# Antibody Fv variants against an AraC effector-binding domain-containing protein

Target, an AraC effector-binding domain-containing protein: MNYEIVTLKEKIVVGIGAKTGNNDPDCSKIIGGLWQKFMGDGILESIKNKVNAYCIGLYSDYDDTSYYVTVGCEVTKNGNPELTEKRIVTGQYAVFSVKGDVVKDVADAWEKIWAMPLDRSFSGDFEEYLSNDNGVADINIYIALK

Starting Fv, numbered sequentially along each chain: VH: QVQLQESGPGLVKPSETLSLTCTVSGYSNSFNLWHWVRQAPGKGLEWLGVILVGFFTSYNTPFTSRLTISVDTSKNQFSLKLSSVTAADTAVYYCARQEESGIDHWGQGTLVTVSS VL: EIVLTQSPDFQSVTPKEKVTITCRASQSVLKLLHWYQQKPDQSPKLLIKHASELESGIPSRFSGSGSGTDFTLTINSLEAEDAATYYCQQSFTTLKTFGQGTKLEIK

Predicted structure:
């Protein structure tokens, strides 16, 4: 699976989030519920100071079996103090471009990434959804590197 | 420019399933929420449901047991199925798009009459 | 369910008058309220989003205001072509709702 290495400056992500983990039996329901609230309950529309129109799924605050997932947007500054604020840390990232089925192809990409010998920092990894044309999505997956 | 076109039978018998298709023309690479809205003759707008493909589908509460919204990505179409219809389901049915805020593009609407 | 109540249901209006239509929500929807115009035998048309943001191509005589539960659509100097039914709609919850409509007719 091909990737590019990029250097990112710190980004501010504002949205909604919850703690879960890959071994949590409710993981899919929790993450799906965040996307439903974010897109369906007008939260995306309410976010001020967006950098662009892209939606972000951010995985951060990793521990042994869990992480915090944030569904949100990159902003120049937080204008929504009641929403979750997280930061994408300055550093190097492996970037994987995924174009296809937003459910199946994203899941397949993560499986391939987990099998790769990447020197991951686990400072925060994220999905950036550039477009979704009736279930055919253009997505970048960013994996933080040491 | 995105355009939406409803199609399907204009007459449906009671107890049968109302089935409509919305064909989207013009390319869009942005996120789109696809809505169905109806309007009974001489009445107001009634929201039926919305889909964001790959993320969620939501239905208005009275319709959760009878309504299905689905997508055929290969044909750029999304569809409405409403089962067990009665005369109360006679309405103009609109498909519509929300890209950002508000429902900014609407189909021309199609009248469906439920009658024996 | 968030109920949107519009006032008035009907109004007979004269060209060049200022017309005000209200929409009251049963609970706060912040600024996530939108206004639509529907002319006879036509599809609805988005006029105003986020309570006060005029949609591209809509004449500047239309304006919107409010937040929370009380919202207003104003037409400054009404034109004959503005005879239509007007609807408010909230997007604060996944369950979207419309107001019952306000019909404007020319005297």
């Amino acid at each position: 699976m091909n990737y590019e290495i990029v250097t990112l400056k710190e980004k501010i992500v504002v949205g909604i989030g919850a703690k879960t983990g890959n071994n949590d039996p409710d993981c899919s329901k929790i993450i799906g519920g965040l996307w439903q609230k974010f897109m369906g309950d007008g939260i995306l529309e309410s976010i001020k100071n967006k950098v662009n129109a892209y939606c972000i799924g951010l995985y951060s605050d990793y521990d042994d079996t869990s992480y915090y997932v944030t569904v949100g947007c990159e902003v120049t500054k937080n204008g929504n103090p009641e929403l979750t604020e997280k930061r994408i840390v300055t550093g190097q990232y492996a970037v994987f471009s995924v174009k296809g089925d937003v459910v199946k192809d994203v899941a397949d990409a993560w499986e391939k990434i987990w099998a790769m010998p990447l020197d991951r920092s686990f400072s925060g990894d994220f999905e950036e959804y550039l477009s979704n044309d009736n279930g055919v999505a253009d997505i970048n997956i960013y994996i933080a590197l040491k | 420019q995105v355009q939406l076109q409803e199609s399907g039978p204009g007459l449906v018998k009671p107890s049968e399933t109302l089935s409509l298709t919305c064909t989207v023309s013009g390319y869009s690479n942005s996120f789109n929420l696809w809505h169905w809205v109806r309007q009974a003759p001489g009445k107001g707008l009634e929201w039926l449901g919305v889909i964001l493909v790959g993320f969620f589908t939501s239905y208005n509460t009275p319709f959760t047991s009878r309504l299905t919204i689905s997508v055929d990505t290969s044909k750029n179409q999304f569809s409405l199925k409403l089962s067990s219809v009665t005369a109360a389901d006679t309405a103009v049915y609109y498909c519509a798009r929300q890209e950002e805020s508000g429902i900014d593009h609407w189909g021309q609407g199609t009248l469906v009459t439920v009658s024996s | 369910e968030i109920v949107l109540t519009q006032s008035p249901d009907f109004q007979s209006v004269t060209p060049k008058e200022k017309v005000t239509i209200t929409c009251r929500a049963s609970q706060s929807v912040l600024k996530l309220l939108h206004w639509y115009q529907q002319k006879p035998d036509q599809s609805p048309k988005l006029l105003i989003k986020h309570a006060s943001e005029l949609e591209s191509g809509i004449p500047s005589r239309f304006s919107g205001s409010g937040s929370g539960t009380d919202f207003t659509l104003t037409i400054n100097s009404l034109e004959a072509e503005d005879a239509a039914t007007y609807y408010c709609q909230q997007s604060f919850t996944t369950l979207k709702t419309f107001g019952q409509g306000t019909k404007l007719e020319i005297k």

All structures and binding outcomes were computed, and none was measured.

## Heavy-chain L52M

Our model estimated that heavy-chain L52M diminished binding. In CDR-H2, leucine had rested against M39 on a target helix, whereas the mutant could not be placed reliably. The branched side chain may have fitted there better than flexible methionine.

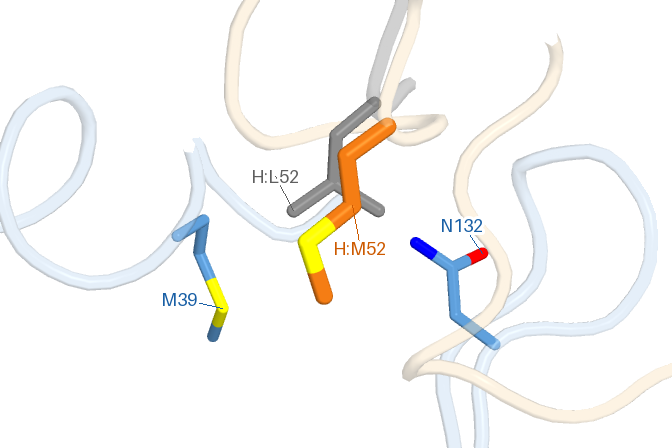
Heavy-chain L52M near target M39 and N132, with the old side chain gray, the new one orange and target residues blue. Each close-up shows one of several predicted models, with close polar atoms joined by dashes; the discussion ignores those that don't recur across predictions.

## Light-chain K96H

The light-chain K96H design was a weaker predicted binder than the starting Fv. The CDR-L3 lysine had hydrogen-bonded to the backbone of target G40, and the mutant gave no dependable complex. Histidine was probably too short to preserve that bond.

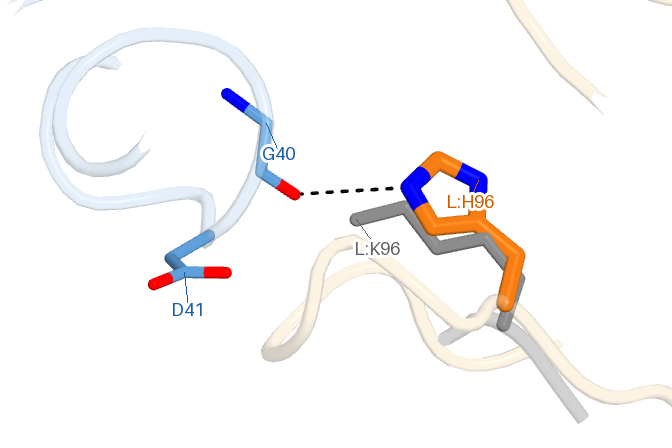
Light-chain K96H near target G40 and D41.

## Light-chain L32R

Under light-chain L32R, predicted binding was worse. The CDR-L1 leucine had lain against target G42 and E45, and arginine left the binding mode uncertain. Despite the nearby glutamate, this position appeared to prefer compact, nonpolar packing to a long, positively charged side chain.

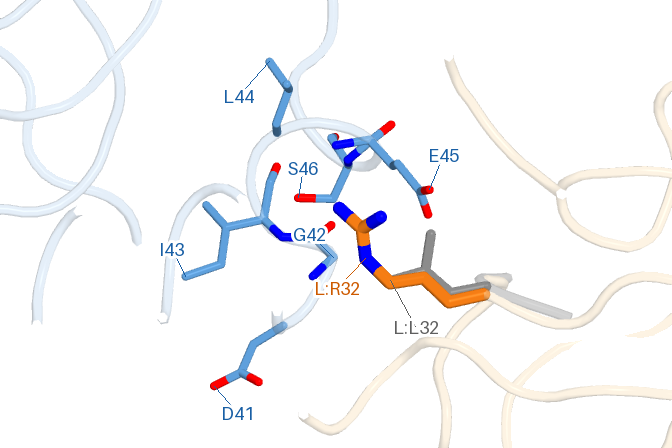
Light-chain L32R overlaid on the earlier pose, with target D41, G42, I43, L44, E45 and S46.

## Heavy-chain L33K

Our model estimated that heavy-chain L33K greatly boosted binding, and this became the working design. Leucine in CDR-H1 had only grazed target M39, but lysine hydrogen-bonded to its backbone. Heavy-chain Y27 also gained hydrogen bonds to target D133 and N134, and heavy-chain N29 formed a backbone-to-backbone bond with target N132, although heavy-chain S58 lost its bond to target Q36. A long donor reaching an available carbonyl plausibly helped seat the whole loop.

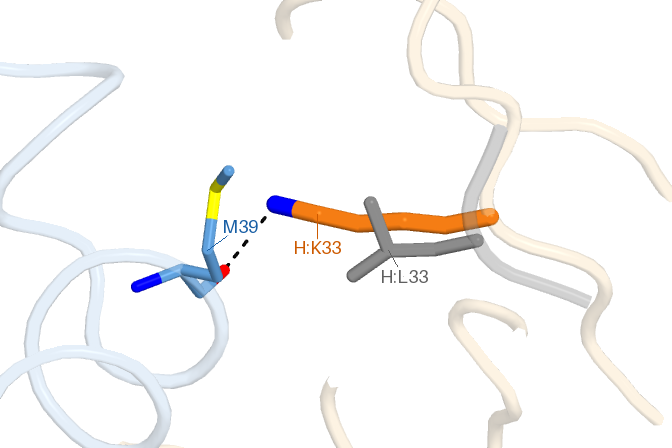
Heavy-chain L33K beside target M39.

## Heavy-chain Y27W and F55I

With heavy-chain Y27W and F55I, the Fv was a far weaker predicted binder than the working design. Tyrosine had bonded to target D133 and N134, while the CDR-H2 phenylalanine had covered target W35, M39, V102 and Y129. No reliable complex emerged. Loss of the hydroxyl, loss of aromatic packing or both could have been responsible.

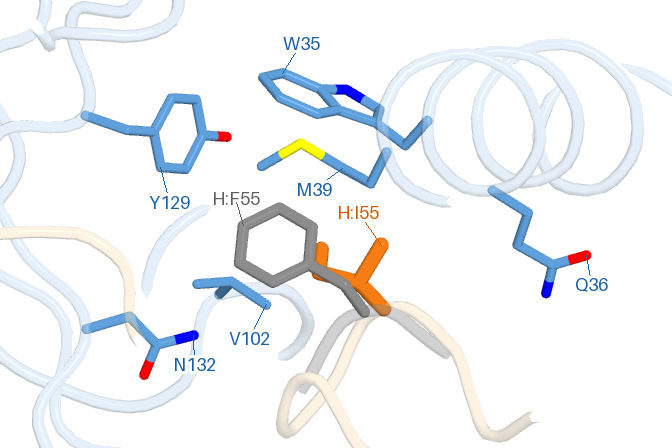
Heavy-chain F55I with target W35, Q36, M39, V102, Y129 and N132.

## Heavy-chain V53N

Under heavy-chain V53N, computed binding was much worse. This CDR-H2 position kept its backbone hydrogen bond to target N132 and its contact with G135, but no longer packed against N134. The backbone bond between heavy-chain N29 and target N132 also disappeared. A polar amide may have supported this target loop less well than the branched valine.

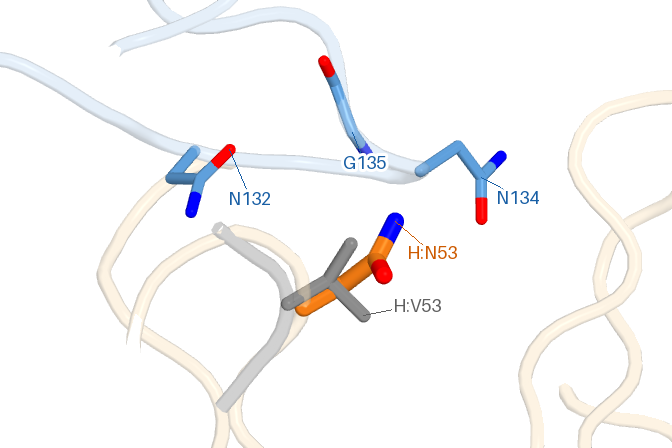
Heavy-chain V53N near target N132, N134 and G135.

## Light-chain F92K

Our model estimated that light-chain F92K boosted binding, and the mutation was carried forward. Both residues at this CDR-L3 position only skimmed target D41 and G42. Packing was lost between heavy-chain S101 and target E45, and between light-chain T94 and target G40, so the contacts did not explain the gain.

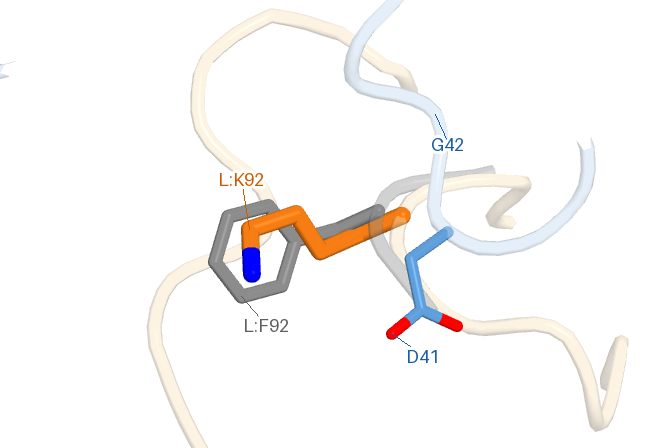
Light-chain F92K near target D41 and G42.

## Heavy-chain W34S and light-chain H50Y

Combining heavy-chain W34S with light-chain H50Y gave a weaker predicted binder. Serine in CDR-H1 gave up the tryptophan's hydrogen bond and packing with target N134, while tyrosine in CDR-L2 pressed more closely on target E45 than histidine had. Heavy-chain K33 gained a salt bridge to target E45 and heavy-chain N76 a bond to target N134, but heavy-chain Y27 and N29 lost their hydrogen bonds. Loosening of CDR-H1 may have outweighed the gains, although neither mutation was tested alone.

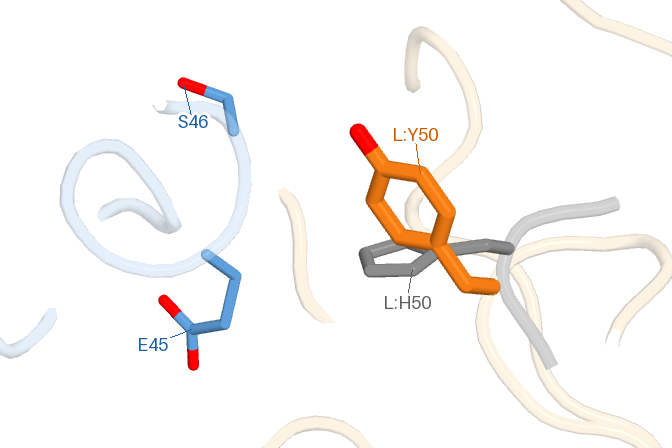
Light-chain H50Y near target E45 and S46.

## Light-chain K92T

Under light-chain K92T, predicted binding was essentially unaffected, and lysine was retained. Threonine likewise made only marginal contact with target D41 and G42. Nearby, light-chain T94 traded a hydrogen bond to target D41 for packing against G40. The tie suggested that the earlier gain owed more to replacing phenylalanine with a polar residue than to adding charge.

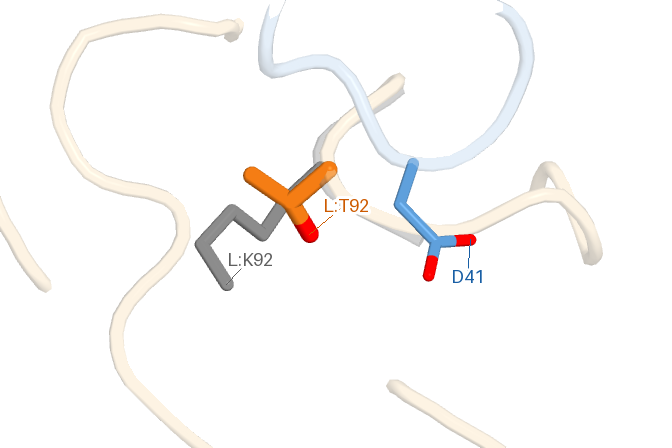
Light-chain K92T beside target D41.

## Heavy-chain E100D

Our model estimated that heavy-chain E100D did not appreciably change binding, so it was not adopted. Either acid in CDR-H3 scarcely reached target E45, which carries the same charge. A salt bridge from heavy-chain K33 to target E45 and renewed packing by heavy-chain S101 and light-chain T94 brought no net benefit.

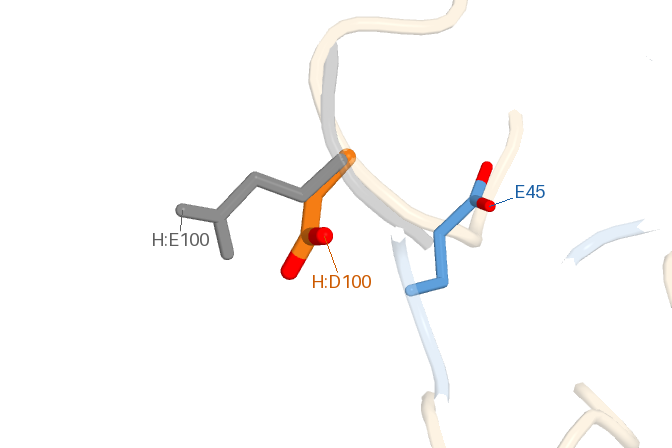
Heavy-chain E100D beside target E45.

## Heavy-chain F31Y and light-chain T93S

The design carrying heavy-chain F31Y and light-chain T93S was a much weaker predicted binder. The CDR-H1 phenylalanine had nestled against target M39 and the strand from Y129 to N132. Tyrosine hydrogen-bonded to the Y129 backbone and contacted target C55, but stopped packing against Y129, L130 and S131. Light-chain position 93 stayed at the fringe of target G40 and D41, and heavy-chain K33 gained a salt bridge to target E45. The added hydroxyl may have pushed the ring off the strand, though the two mutations were not separated.

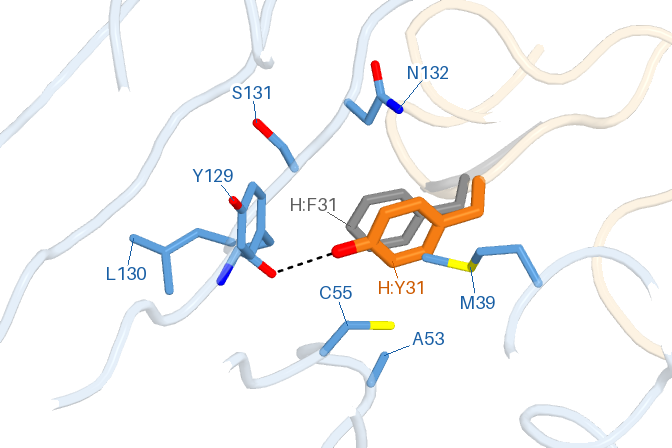
Heavy-chain F31Y with target M39, A53, C55 and Y129 through N132.

## Heavy-chain L52Y and F56L

Under heavy-chain L52Y and F56L, modelled binding was about the same, and neither CDR-H2 mutation was kept. Tyrosine maintained contact with target M39 and added N132, while leucine covered target Q36, M39 and G40 as phenylalanine had. The backbone bond to target N132 passed from heavy-chain N29 to S30, and heavy-chain F31 lost packing with target M39 and Y129. Gains and losses apparently balanced.

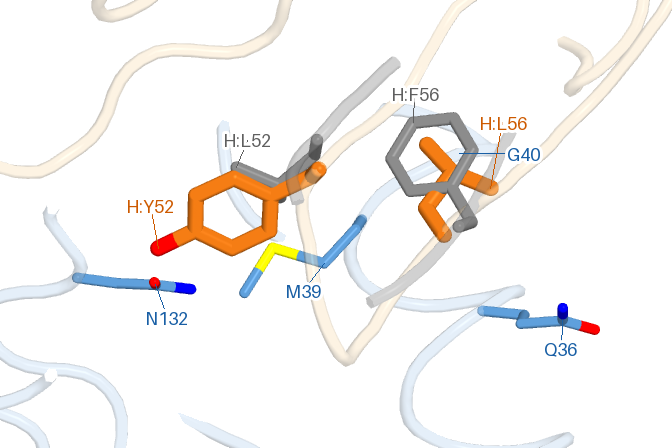
Heavy-chain L52Y and F56L with target Q36, M39, G40 and N132.

## Heavy-chain E100L and light-chain T94S

Our model estimated that heavy-chain E100L with light-chain T94S boosted binding, and both entered the working design. Unlike glutamate, leucine packed against target L44 and E45, and neighbouring heavy-chain S101 gained a hydrogen bond to target E45. Serine in CDR-L3 kept the backbone-mediated bonds to target G40 and D41, but replaced threonine's side-chain bonds with packing against G40. Heavy-chain W34 lost packing with target N134. Exchanging a repulsive charge for nonpolar surface plausibly helped, but neither mutation could be credited alone.

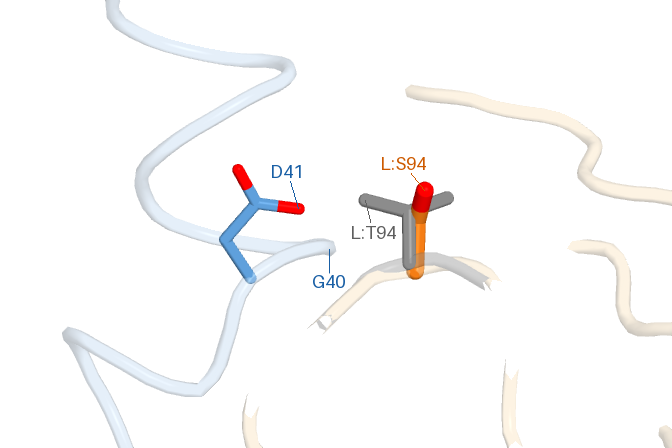
Light-chain T94S near target G40 and D41.

## Heavy-chain F55D

Heavy-chain F55D gave a far weaker predicted binder than the working design. Phenylalanine had sat against target W35, M39 and V102, and the mutant could not be positioned with confidence. A small, charged aspartate was presumably ill suited to this hydrophobic patch.

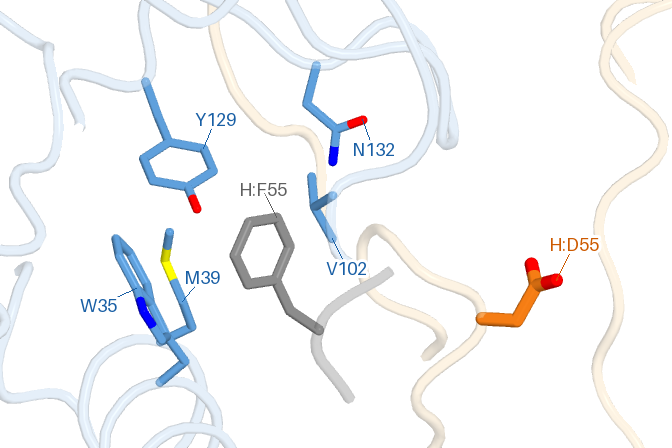
Heavy-chain F55D overlaid on the earlier pose, with target W35, M39, V102, Y129 and N132.

## Light-chain T93K

Under light-chain T93K, expected binding was about the same, and threonine stayed. Both residues merely brushed target G40 and D41. Lysine formed no salt bridge with the aspartate, consistent with a peripheral position.

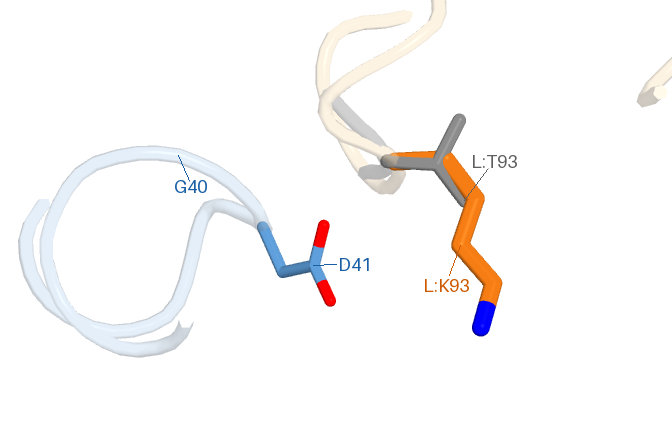
Light-chain T93K near target G40 and D41.

## Heavy-chain Y27H and L52T

Our model estimated that heavy-chain Y27H with L52T diminished binding. Histidine lost tyrosine's bonds to target D133 and N134, keeping only a faint contact with D133. Threonine left target M39 and just grazed N132. Heavy-chain N29 also lost its bond to target N132 and its packing with D133. Either smaller side chain may have lacked the necessary reach.

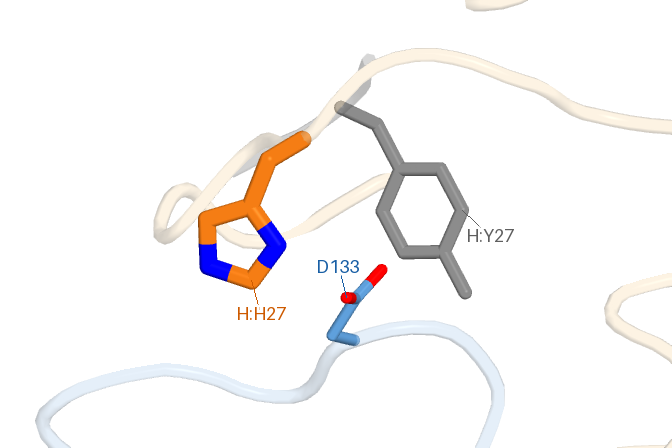
Heavy-chain Y27H beside target D133, with the earlier binder overlaid on the new pose.

## Final design

The best design combined heavy-chain L33K and E100L with light-chain F92K and T94S. It had a confidently modelled interface and was predicted to bind far better than the starting Fv.

Final sequence: VH: QVQLQESGPGLVKPSETLSLTCTVSGYSNSFNKWHWVRQAPGKGLEWLGVILVGFFTSYNTPFTSRLTISVDTSKNQFSLKLSSVTAADTAVYYCARQELSGIDHWGQGTLVTVSS VL: EIVLTQSPDFQSVTPKEKVTITCRASQSVLKLLHWYQQKPDQSPKLLIKHASELESGIPSRFSGSGSGTDFTLTINSLEAEDAATYYCQQSKTSLKTFGQGTKLEIK

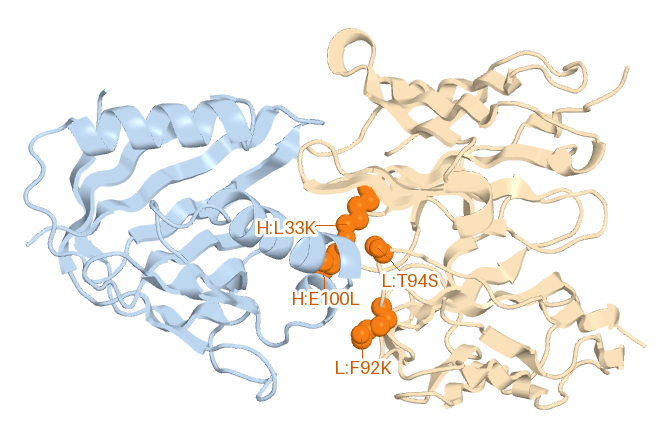
The final complex, with the target pale blue, the binder pale orange and side chains differing from the start as orange spheres.

## What the predictions favored

The predictions favored phenylalanine at heavy-chain 31 and 55, covering the hydrophobic surface around target M39, and nonpolar, branched side chains at heavy-chain 53 and light-chain 32. Lysines at heavy-chain 33 and light-chain 96 supplied long donors to the backbone of target M39 and G40. Heavy-chain Y27 and W34 provided hydrogen-bonding aromatics around target N134. Target E45 accepted bonds from heavy-chain Q98 and S101 and light-chain S91, with heavy-chain L100 packed alongside. The mutational support for heavy-chain Y27, F31, W34 and L100 came only from paired changes.

Light-chain 92 suited either polar residue tried, and light-chain 93 tolerated lysine. Heavy-chain 52 accepted tyrosine together with F56L, but not methionine alone. The predictions argued against polar or charged replacements at the nonpolar packing sites, and against shortening side chains that reached the backbone of target G40 from light-chain 96 or target N134 from CDR-H1.